User: A phenylalanine juts from a strand of my target, a DUF306 domain-containing protein from Silvanigrellaceae, and meets the first helix of a 67-residue minibinder.

Target: MKKLAYASLVLFSTSAFAHNLPANTTWQSDYVVGKGTYSLQVTSKVNVSITENLNGCFFNYLGRVEGCTLMATTSTKGRLVVKPVATDHMTTLYFLENSNYEVVHNLGEEANGYIRLLRIDQNGQVEDSVRLFKK

Starting binder: SFREKAEELLKKYKEIAKKLKGDEELIESIEDSIENIEDLLEEEKPDARAVVLNTIKINEYILKLAQ

The predicted pose of the binder on its target:
């Protein structure tokens, strides 16, 4: 009887698998005039490519945008690693190896069509936080 | 190229700075951001993200002046 209870505790205590991002999906941020955009491509369970498009916009002296040009594109590829932090059952937090990106994967948010991408500064603070919508 | 695009934007911002009127603190911030871009473009491999961030700051300050 007590050994069946231990087996039940072991099943509950075996960390379920981190909630992998769906393979072969692309997630993009909304465009905001005067801002860059992000794209995250999932090639497999944890292998991703993050692309940042940097837009330079010209606002005239009346504060009206006259045009925007894609100034640069940067890509970071790598593996997502689960962060060793406590989360609820719906949420998996990742960092991307050898980068300043983190990903928040919440199953409720995914069901509503988005994940969150974080850019972390050198002090460990969130520098940028964007919603990435499934394309 | 990135340098050519950045220099074109920089020329436009320098021209607009001559026409700006209003809050002198905002105008000085715009001029400082223009100078930051000039300094960044002096590097052999300019930091593209830093350049673009300065253009975003200039645009935000212009919006505040235009209010």
């Amino acid at each position: 009887m007590k050994k069946l209870a231990y087996a039940s505790l072991v099943l509950f205590s075996t960390s379920a698998f981190a909630h992998n991002l769906p393979a072969n999906t692309t997630w993009q941020s909304d465009y905001v005039v005067g801002k860059g955009t992000y794209s995250l491509q999932v090639t497999s369970k944890v292998n991703v490519s993050i692309t940042e498009n940097l837009n330079g916009c010209f606002f005239n002296y009346l504060g009206r945008v006259e045009g925007c040009t894609l100034m640069a594109t940067t890509s970071t590829k790598g593996r997502l690693v689960v962060k060793p932090v406590a989360t609820d059952h719906m949420t998996t937090l990742y960092f991307l190896e050898n980068s300043n990106y983190e990903v928040v994967h919440n199953l409720g948010e995914e069901a509503n069509g988005y994940i969150r991408l974080l850019r972390i500064d050198q002090n460990g603070q969130v520098e940028d936080s964007v919603r990435l919508f499934k394309k | 190229s990135f340098r050519e695009k950045a220099e074109e934007l920089l020329k436009k911002y320098k021209e607009i700075a001559k026409k700006l009127k209003g809050d002198e603190e905002l105008i000085e911030s715009i001029e400082d951001s223009i100078e930051n871009i000039e300094d960044l473009l002096e590097e052999e491999k300019p930091d593209a993200r830093a350049v673009v961030l300065n253009t975003i700051k200039i645009n935000e300050y212009i919006l505040k002046l235009a209010q």

How do they fit together?

Model: Every structure and change in binding here is a prediction, not a measurement. That phenylalanine is target F58, and binder helix 1 covers it along with target M71. Helix 3 runs past target L54, F59 and L62.

User: Might the L63V mutant be expected to bind more poorly than the starting design?

Model: No, it is predicted to bind better, and becomes the current lead. On helix 3, valine touches target F59 and G63 just as leucine does, while binder L20 loosens against target Y61. The smaller side chain may fit more comfortably, though the contacts show no clear cause.

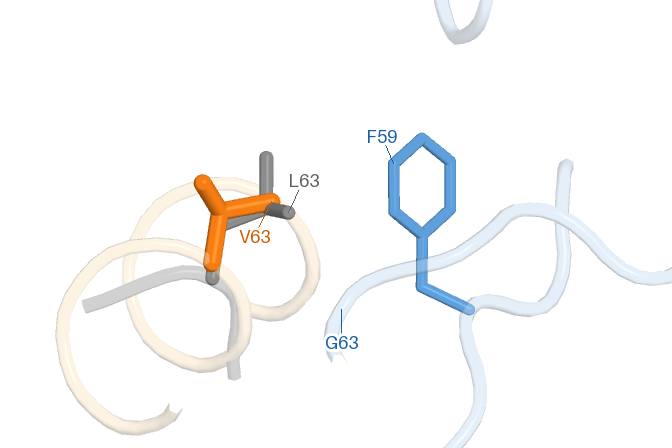
L63V beside target F59 and G63, with the old side chain gray, the new one orange and target residues blue. These views use one predicted model apiece and draw its polar contacts as dashes; the discussion ignores those that don't recur across predictions.

User: Does N59H make the current lead less effective at binding?

Model: Yes, less effective in the prediction, so N59 stays. This helix 3 asparagine hydrogen-bonds to the backbone of target C57 and F59. Histidine touches target F59 and G63 but loses those bonds. Binder Y13 gains a backbone bond to target F59, apparently too little compensation.

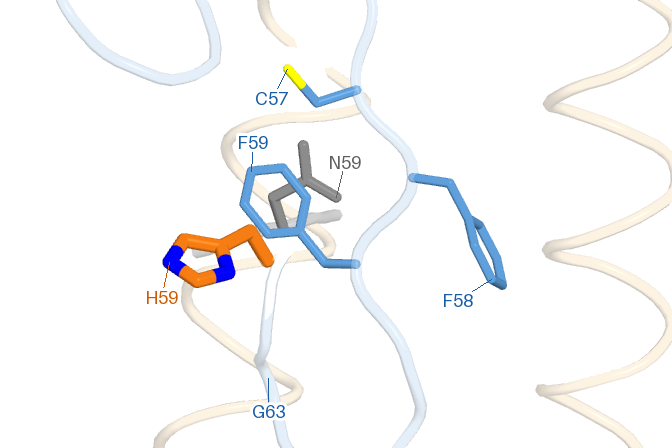
N59H with target C57, F58, F59 and G63.

User: Is complex formation favoured or disfavoured by F2Y, L20V and L53M together?

Model: Disfavoured, as modelled, and none is kept. Binder position 2 on helix 1 still rests on target M71, loop position 20 still grazes target Y61, and M53 on helix 3 only brushes target K35. These small changes neither explain the setback nor single out a swap.

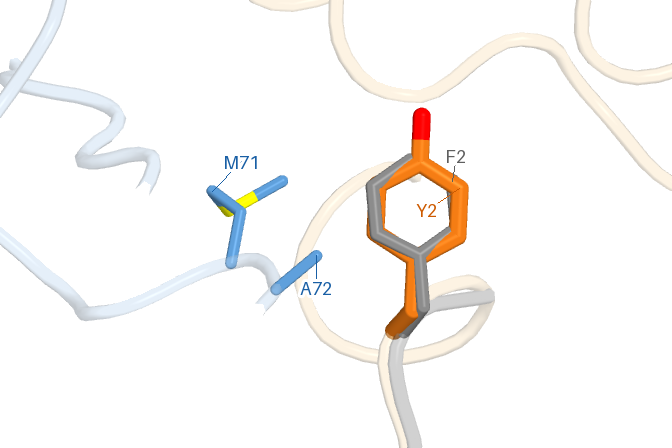
F2Y with target M71 and A72.

User: Would the A66M mutant outcompete the current lead?

Model: No, it is expected to lose by a wide margin. Binder A66, at the end of helix 3, sits against target L62, and methionine reaches target Y61 as well. Despite the added contact, a long side chain may be hard to accommodate against this loop.

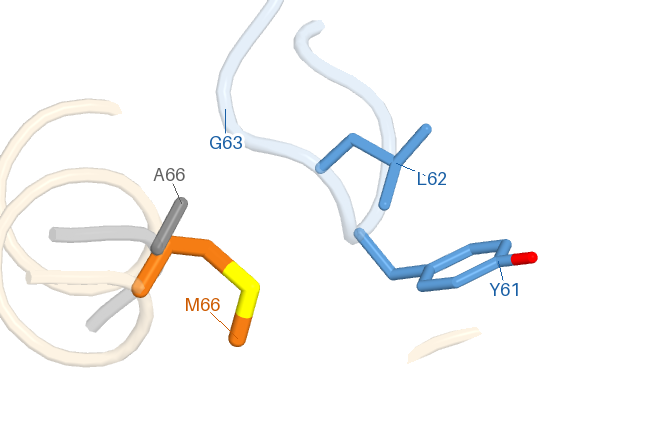
A66M with target Y61, L62 and G63.

User: Is binding diminished in the mutant with L9V and I56H?

Model: Yes, predicted binding is greatly diminished. In the current lead, L9 on helix 1 lies against target G56 and F58, and I56 on helix 3 against target K35. The mutant cannot be placed reliably, so its contacts are unknown. Shortening one hydrophobic side chain or making the other polar could be responsible.

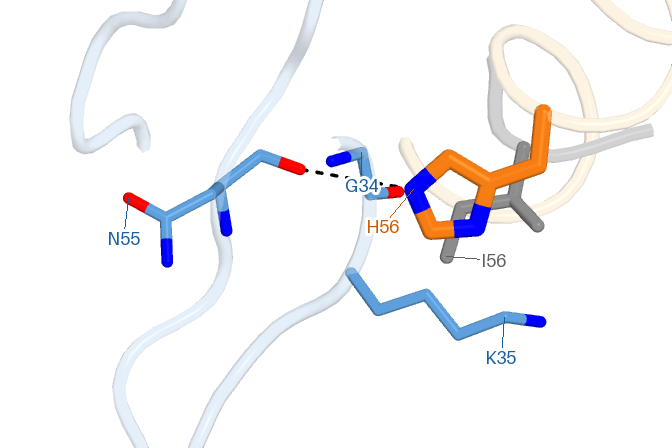
I56H with target G34, K35 and N55.

User: Might Y13F with L53R be expected to bind more poorly?

Model: No, better binding is expected, and both swaps enter the current lead. On helix 1, F13 keeps tyrosine's contact with target F58 but gives up its hydrogen bond to the target C57 backbone. On helix 3, where L53 has no lasting contact, R53 forms a salt bridge with target E127. The charge pair plausibly helps, but neither swap is tested alone.

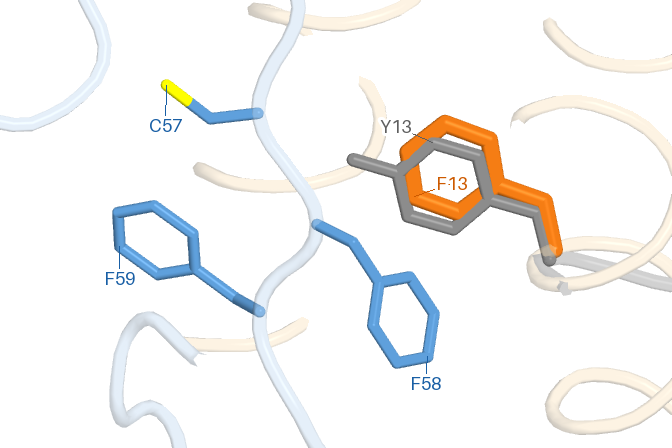
Y13F with target C57, F58 and F59.

User: Do I16L, S33L and K64E render the binder less effective?

Model: No, it is computed to be more effective, and all three carry forward. L16 on helix 1 meets target F58, N60 and Y61, as isoleucine does. Binder positions 33 on helix 2 and 64 on helix 3 make no lasting target contact before or after, while binder R53 settles against target E127. Better fit or steadier helices could contribute, but the cause is unresolved.

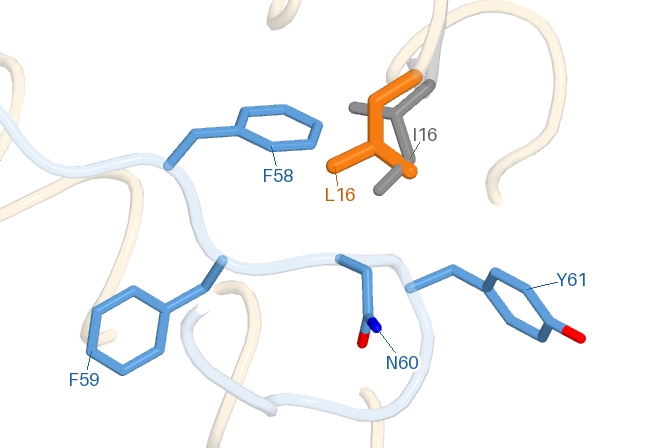
I16L with target F58, F59, N60 and Y61.

User: Do E8S and L9F favour or disfavour the complex?

Model: They are predicted to disfavour it, so the current lead stands. On helix 1, position 8 stays off the interface. F9 keeps leucine's contacts and extends to target T69 and M71, but binder K5 loses its hold on target T69. The ring may crowd its neighbour, or serine may weaken the helix.

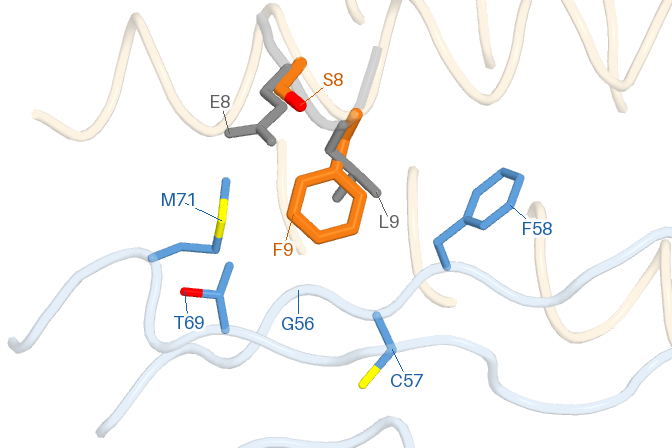
L9F and E8S with target G56, C57, F58, T69 and M71.

User: Would the K5F mutant beat the current lead to the target?

Model: No, it is predicted to fall far behind. K5 on helix 1 lies along target T69 and M71 and hydrogen-bonds to the backbone of target L70. Phenylalanine preserves the packing but has no side-chain donor, which suggests that the lysine's polar tip matters.

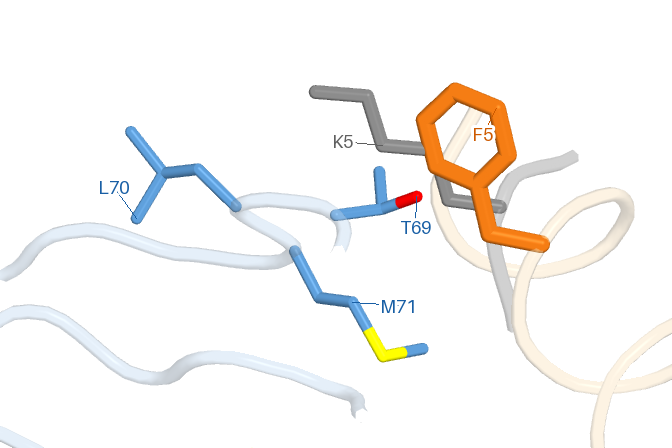
K5F with target T69, L70 and M71.

User: Is binding diminished with N59I and V63E?

Model: Yes, sharply in the prediction, and no dependable bound arrangement emerges. Isoleucine cannot reproduce the bonds from binder N59 to the target backbone, and glutamate puts a charge where binder V63 meets target F59 and G63. Either could unsettle helix 3.

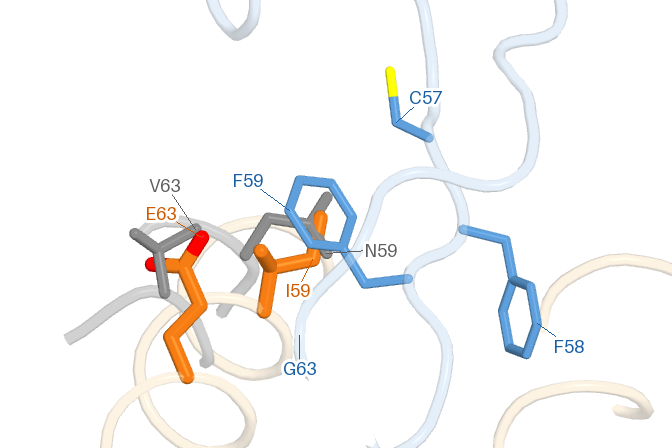
N59I and V63E with target C57, F58, F59 and G63.

User: Might the R49E mutant be expected to bind more weakly?

Model: No, stronger binding is predicted, making it the current lead. R49 on helix 3 forms salt bridges with target E52, E127 and D128 and a hydrogen bond with target Y38, but sits near the positive target R119. E49 simply touches target T74. Binder R53 then trades target E127 for target E52 and L54, and binder V52 gains target A72. Two arginines may have been competing for one patch, which R53 serves better alone.

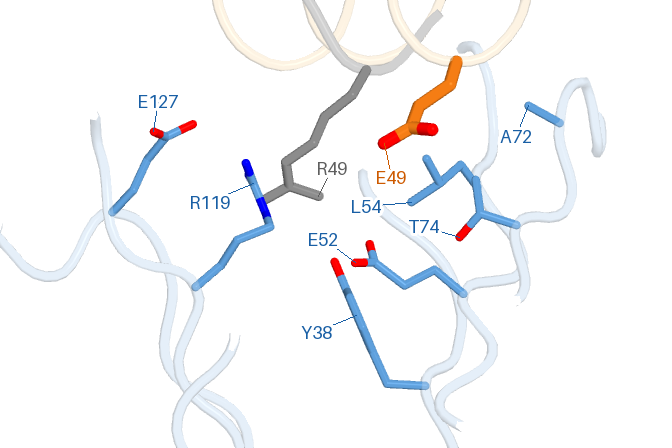
R49E with target Y38, E52, L54, A72, T74, R119 and E127.

User: Does A48G leave the binder less effective?

Model: Yes, far less effective as modelled, with no trustworthy placement on the target. A48 on helix 3 only skims target M71 and A72, so lost contact hardly explains so large an effect. Glycine's flexibility may destabilise the helix.

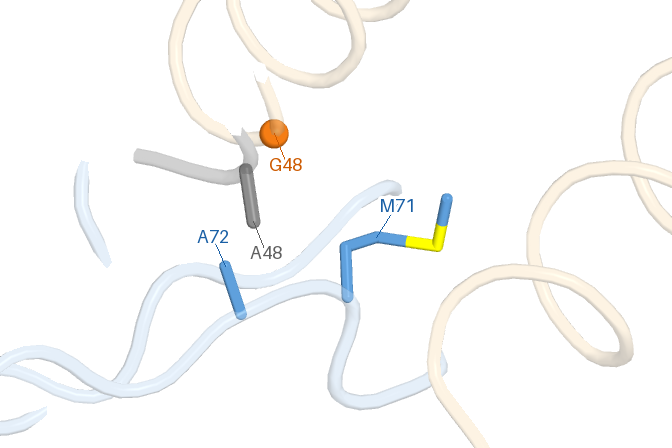
A48G with target M71 and A72.

User: On the current lead, is complex formation favoured or disfavoured by N59H?

Model: Strongly disfavoured, according to the prediction. Histidine now bonds to the backbone of target G63, but again forfeits the bonds to target C57 and F59, and binder V63 again loses contact with target F59. A hydrogen bond to the loop seems a poor substitute for those to the strand.

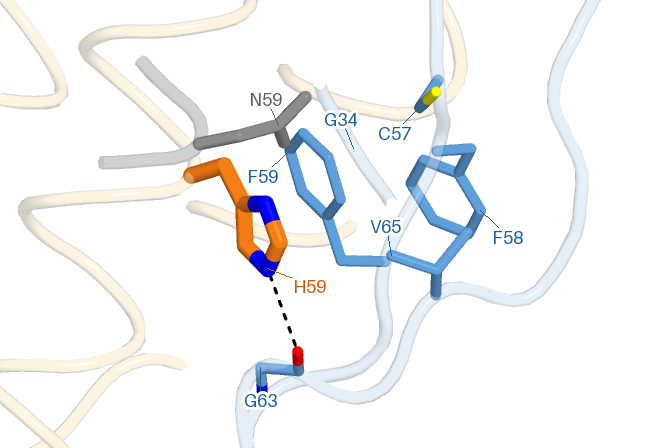
N59H with target G34, C57, F58, F59, G63 and V65.

User: Would a mutant with T55S, E60S and A66M outcompete the current lead?

Model: No, it is expected to lose heavily. Along helix 3, S55 keeps only a faint touch on target G56, S60 drops the glutamate's salt bridge with target K35, and M66 spreads from target L62 onto Y61 and G63. A66M is a suspect because it fares badly alone in an earlier lead, though the other swaps may add to the damage.

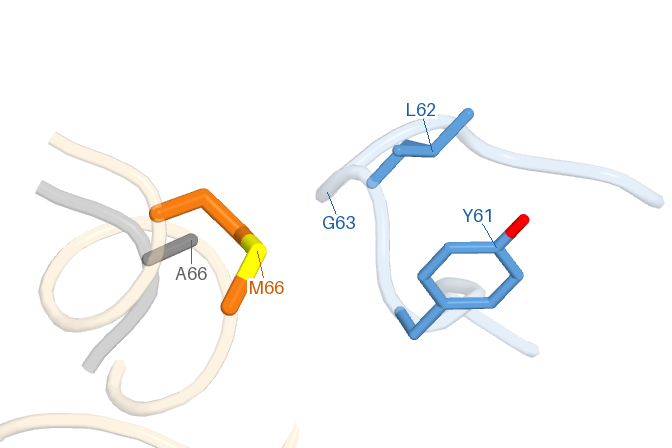
A66M with target Y61, L62 and G63.

User: Is binding diminished by L9Q, R53K and N59I?

Model: Yes, computed binding drops steeply, and the mutant's position on the target is uncertain. Glutamine brings polarity where binder L9 nestles among target G56, C57, F58 and M71. Lysine keeps the charge of binder R53 but may pair differently with target E52, and isoleucine lacks the amide of binder N59. The blame cannot be divided among them.

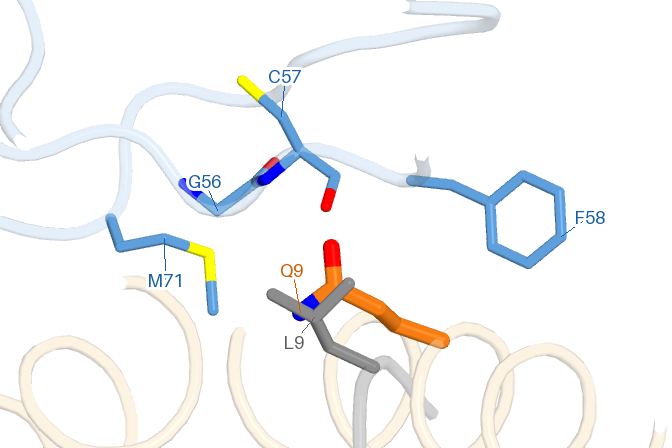
L9Q with target G56, C57, F58 and M71.

User: Might F13Y, E49R and R53L together be expected to bind more poorly?

Model: Yes, much poorer binding is expected. These swaps restore the starting residues. Binder Y13 regains its bond to target C57, and binder R49 its salt bridges and its closeness to target R119. Meanwhile L53 cannot pair with target E52, and binder L9 and V52 lose target C57 and A72, respectively. The restored polar contacts seem not to repay those costs.

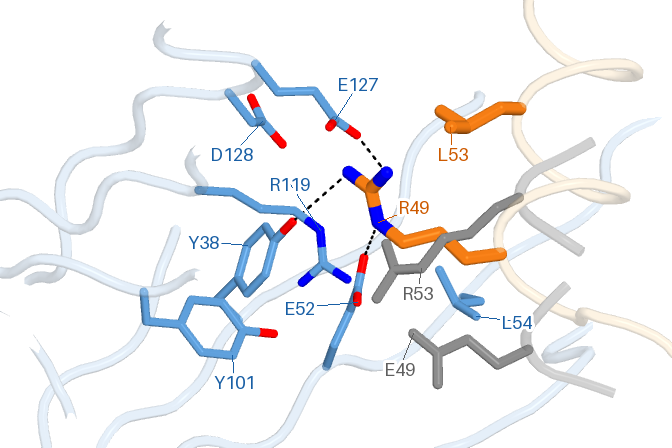
E49R and R53L with target Y38, E52, L54, Y101, R119, E127 and D128.

User: Does N59L make the binder less effective?

Model: Yes, it is predicted to be far less effective, and no convincing complex forms in the model. Leucine is close to asparagine in size, but its side chain cannot hydrogen-bond to the backbone of target C57 and F59. That points to the amide as the important feature.

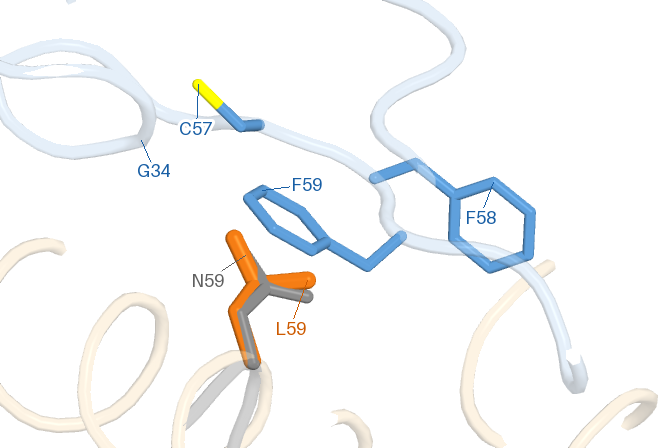
N59L, with the mutant laid onto the earlier design's pose, beside target G34, C57, F58 and F59.

User: Which design comes out best overall?

Model: The one carrying Y13F, I16L, S33L, R49E, L53R, L63V and K64E. It is predicted to bind far better than the start, and its interface is modelled with confidence.

Final binder: SFREKAEELLKKFKELAKKLKGDEELIESIEDLIENIEDLLEEEKPDAEAVVRNTIKINEYIVELAQ

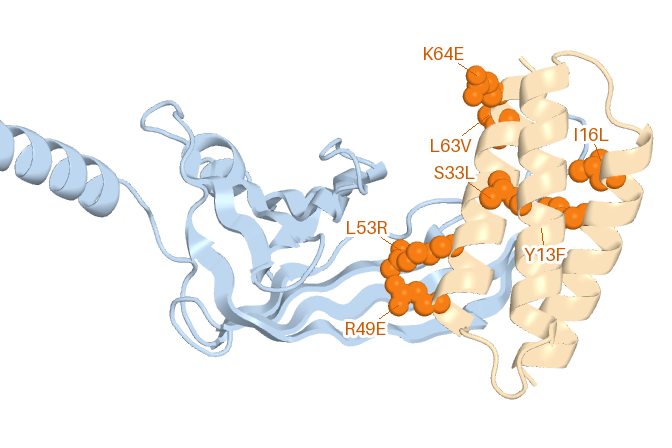
The whole final complex, with the target pale blue, the binder pale orange and side chains that differ from the start as orange spheres.

User: What does this target want from a binder?

Model: The predictions favour hydrophobic cover for its strands, anchored by hydrogen bonds to its backbone. On helix 1, binder L9, F13 and L16 surround target F58, while F2 and K5 meet target M71. Lysine is preferred to phenylalanine at position 5, although its backbone bond is absent from the final model.

On helix 3, the clearest preference is asparagine at 59, bonded to target C57 and F59. Around it, the predictions favour hydrophobic V52 and I56, compact V63, and alanine at 48 and 66. They also favour arginine at 53, facing target E52, with glutamate at 49. Binder E60 pairs with target K35, though its value is not isolated.

The swaps to avoid are histidine or an aliphatic residue at binder position 59, methionine at 66 and glycine at 48. Replacing L9 also looks risky, although every such mutant carries other swaps. Extra contacts alone are no guide to better predicted binding.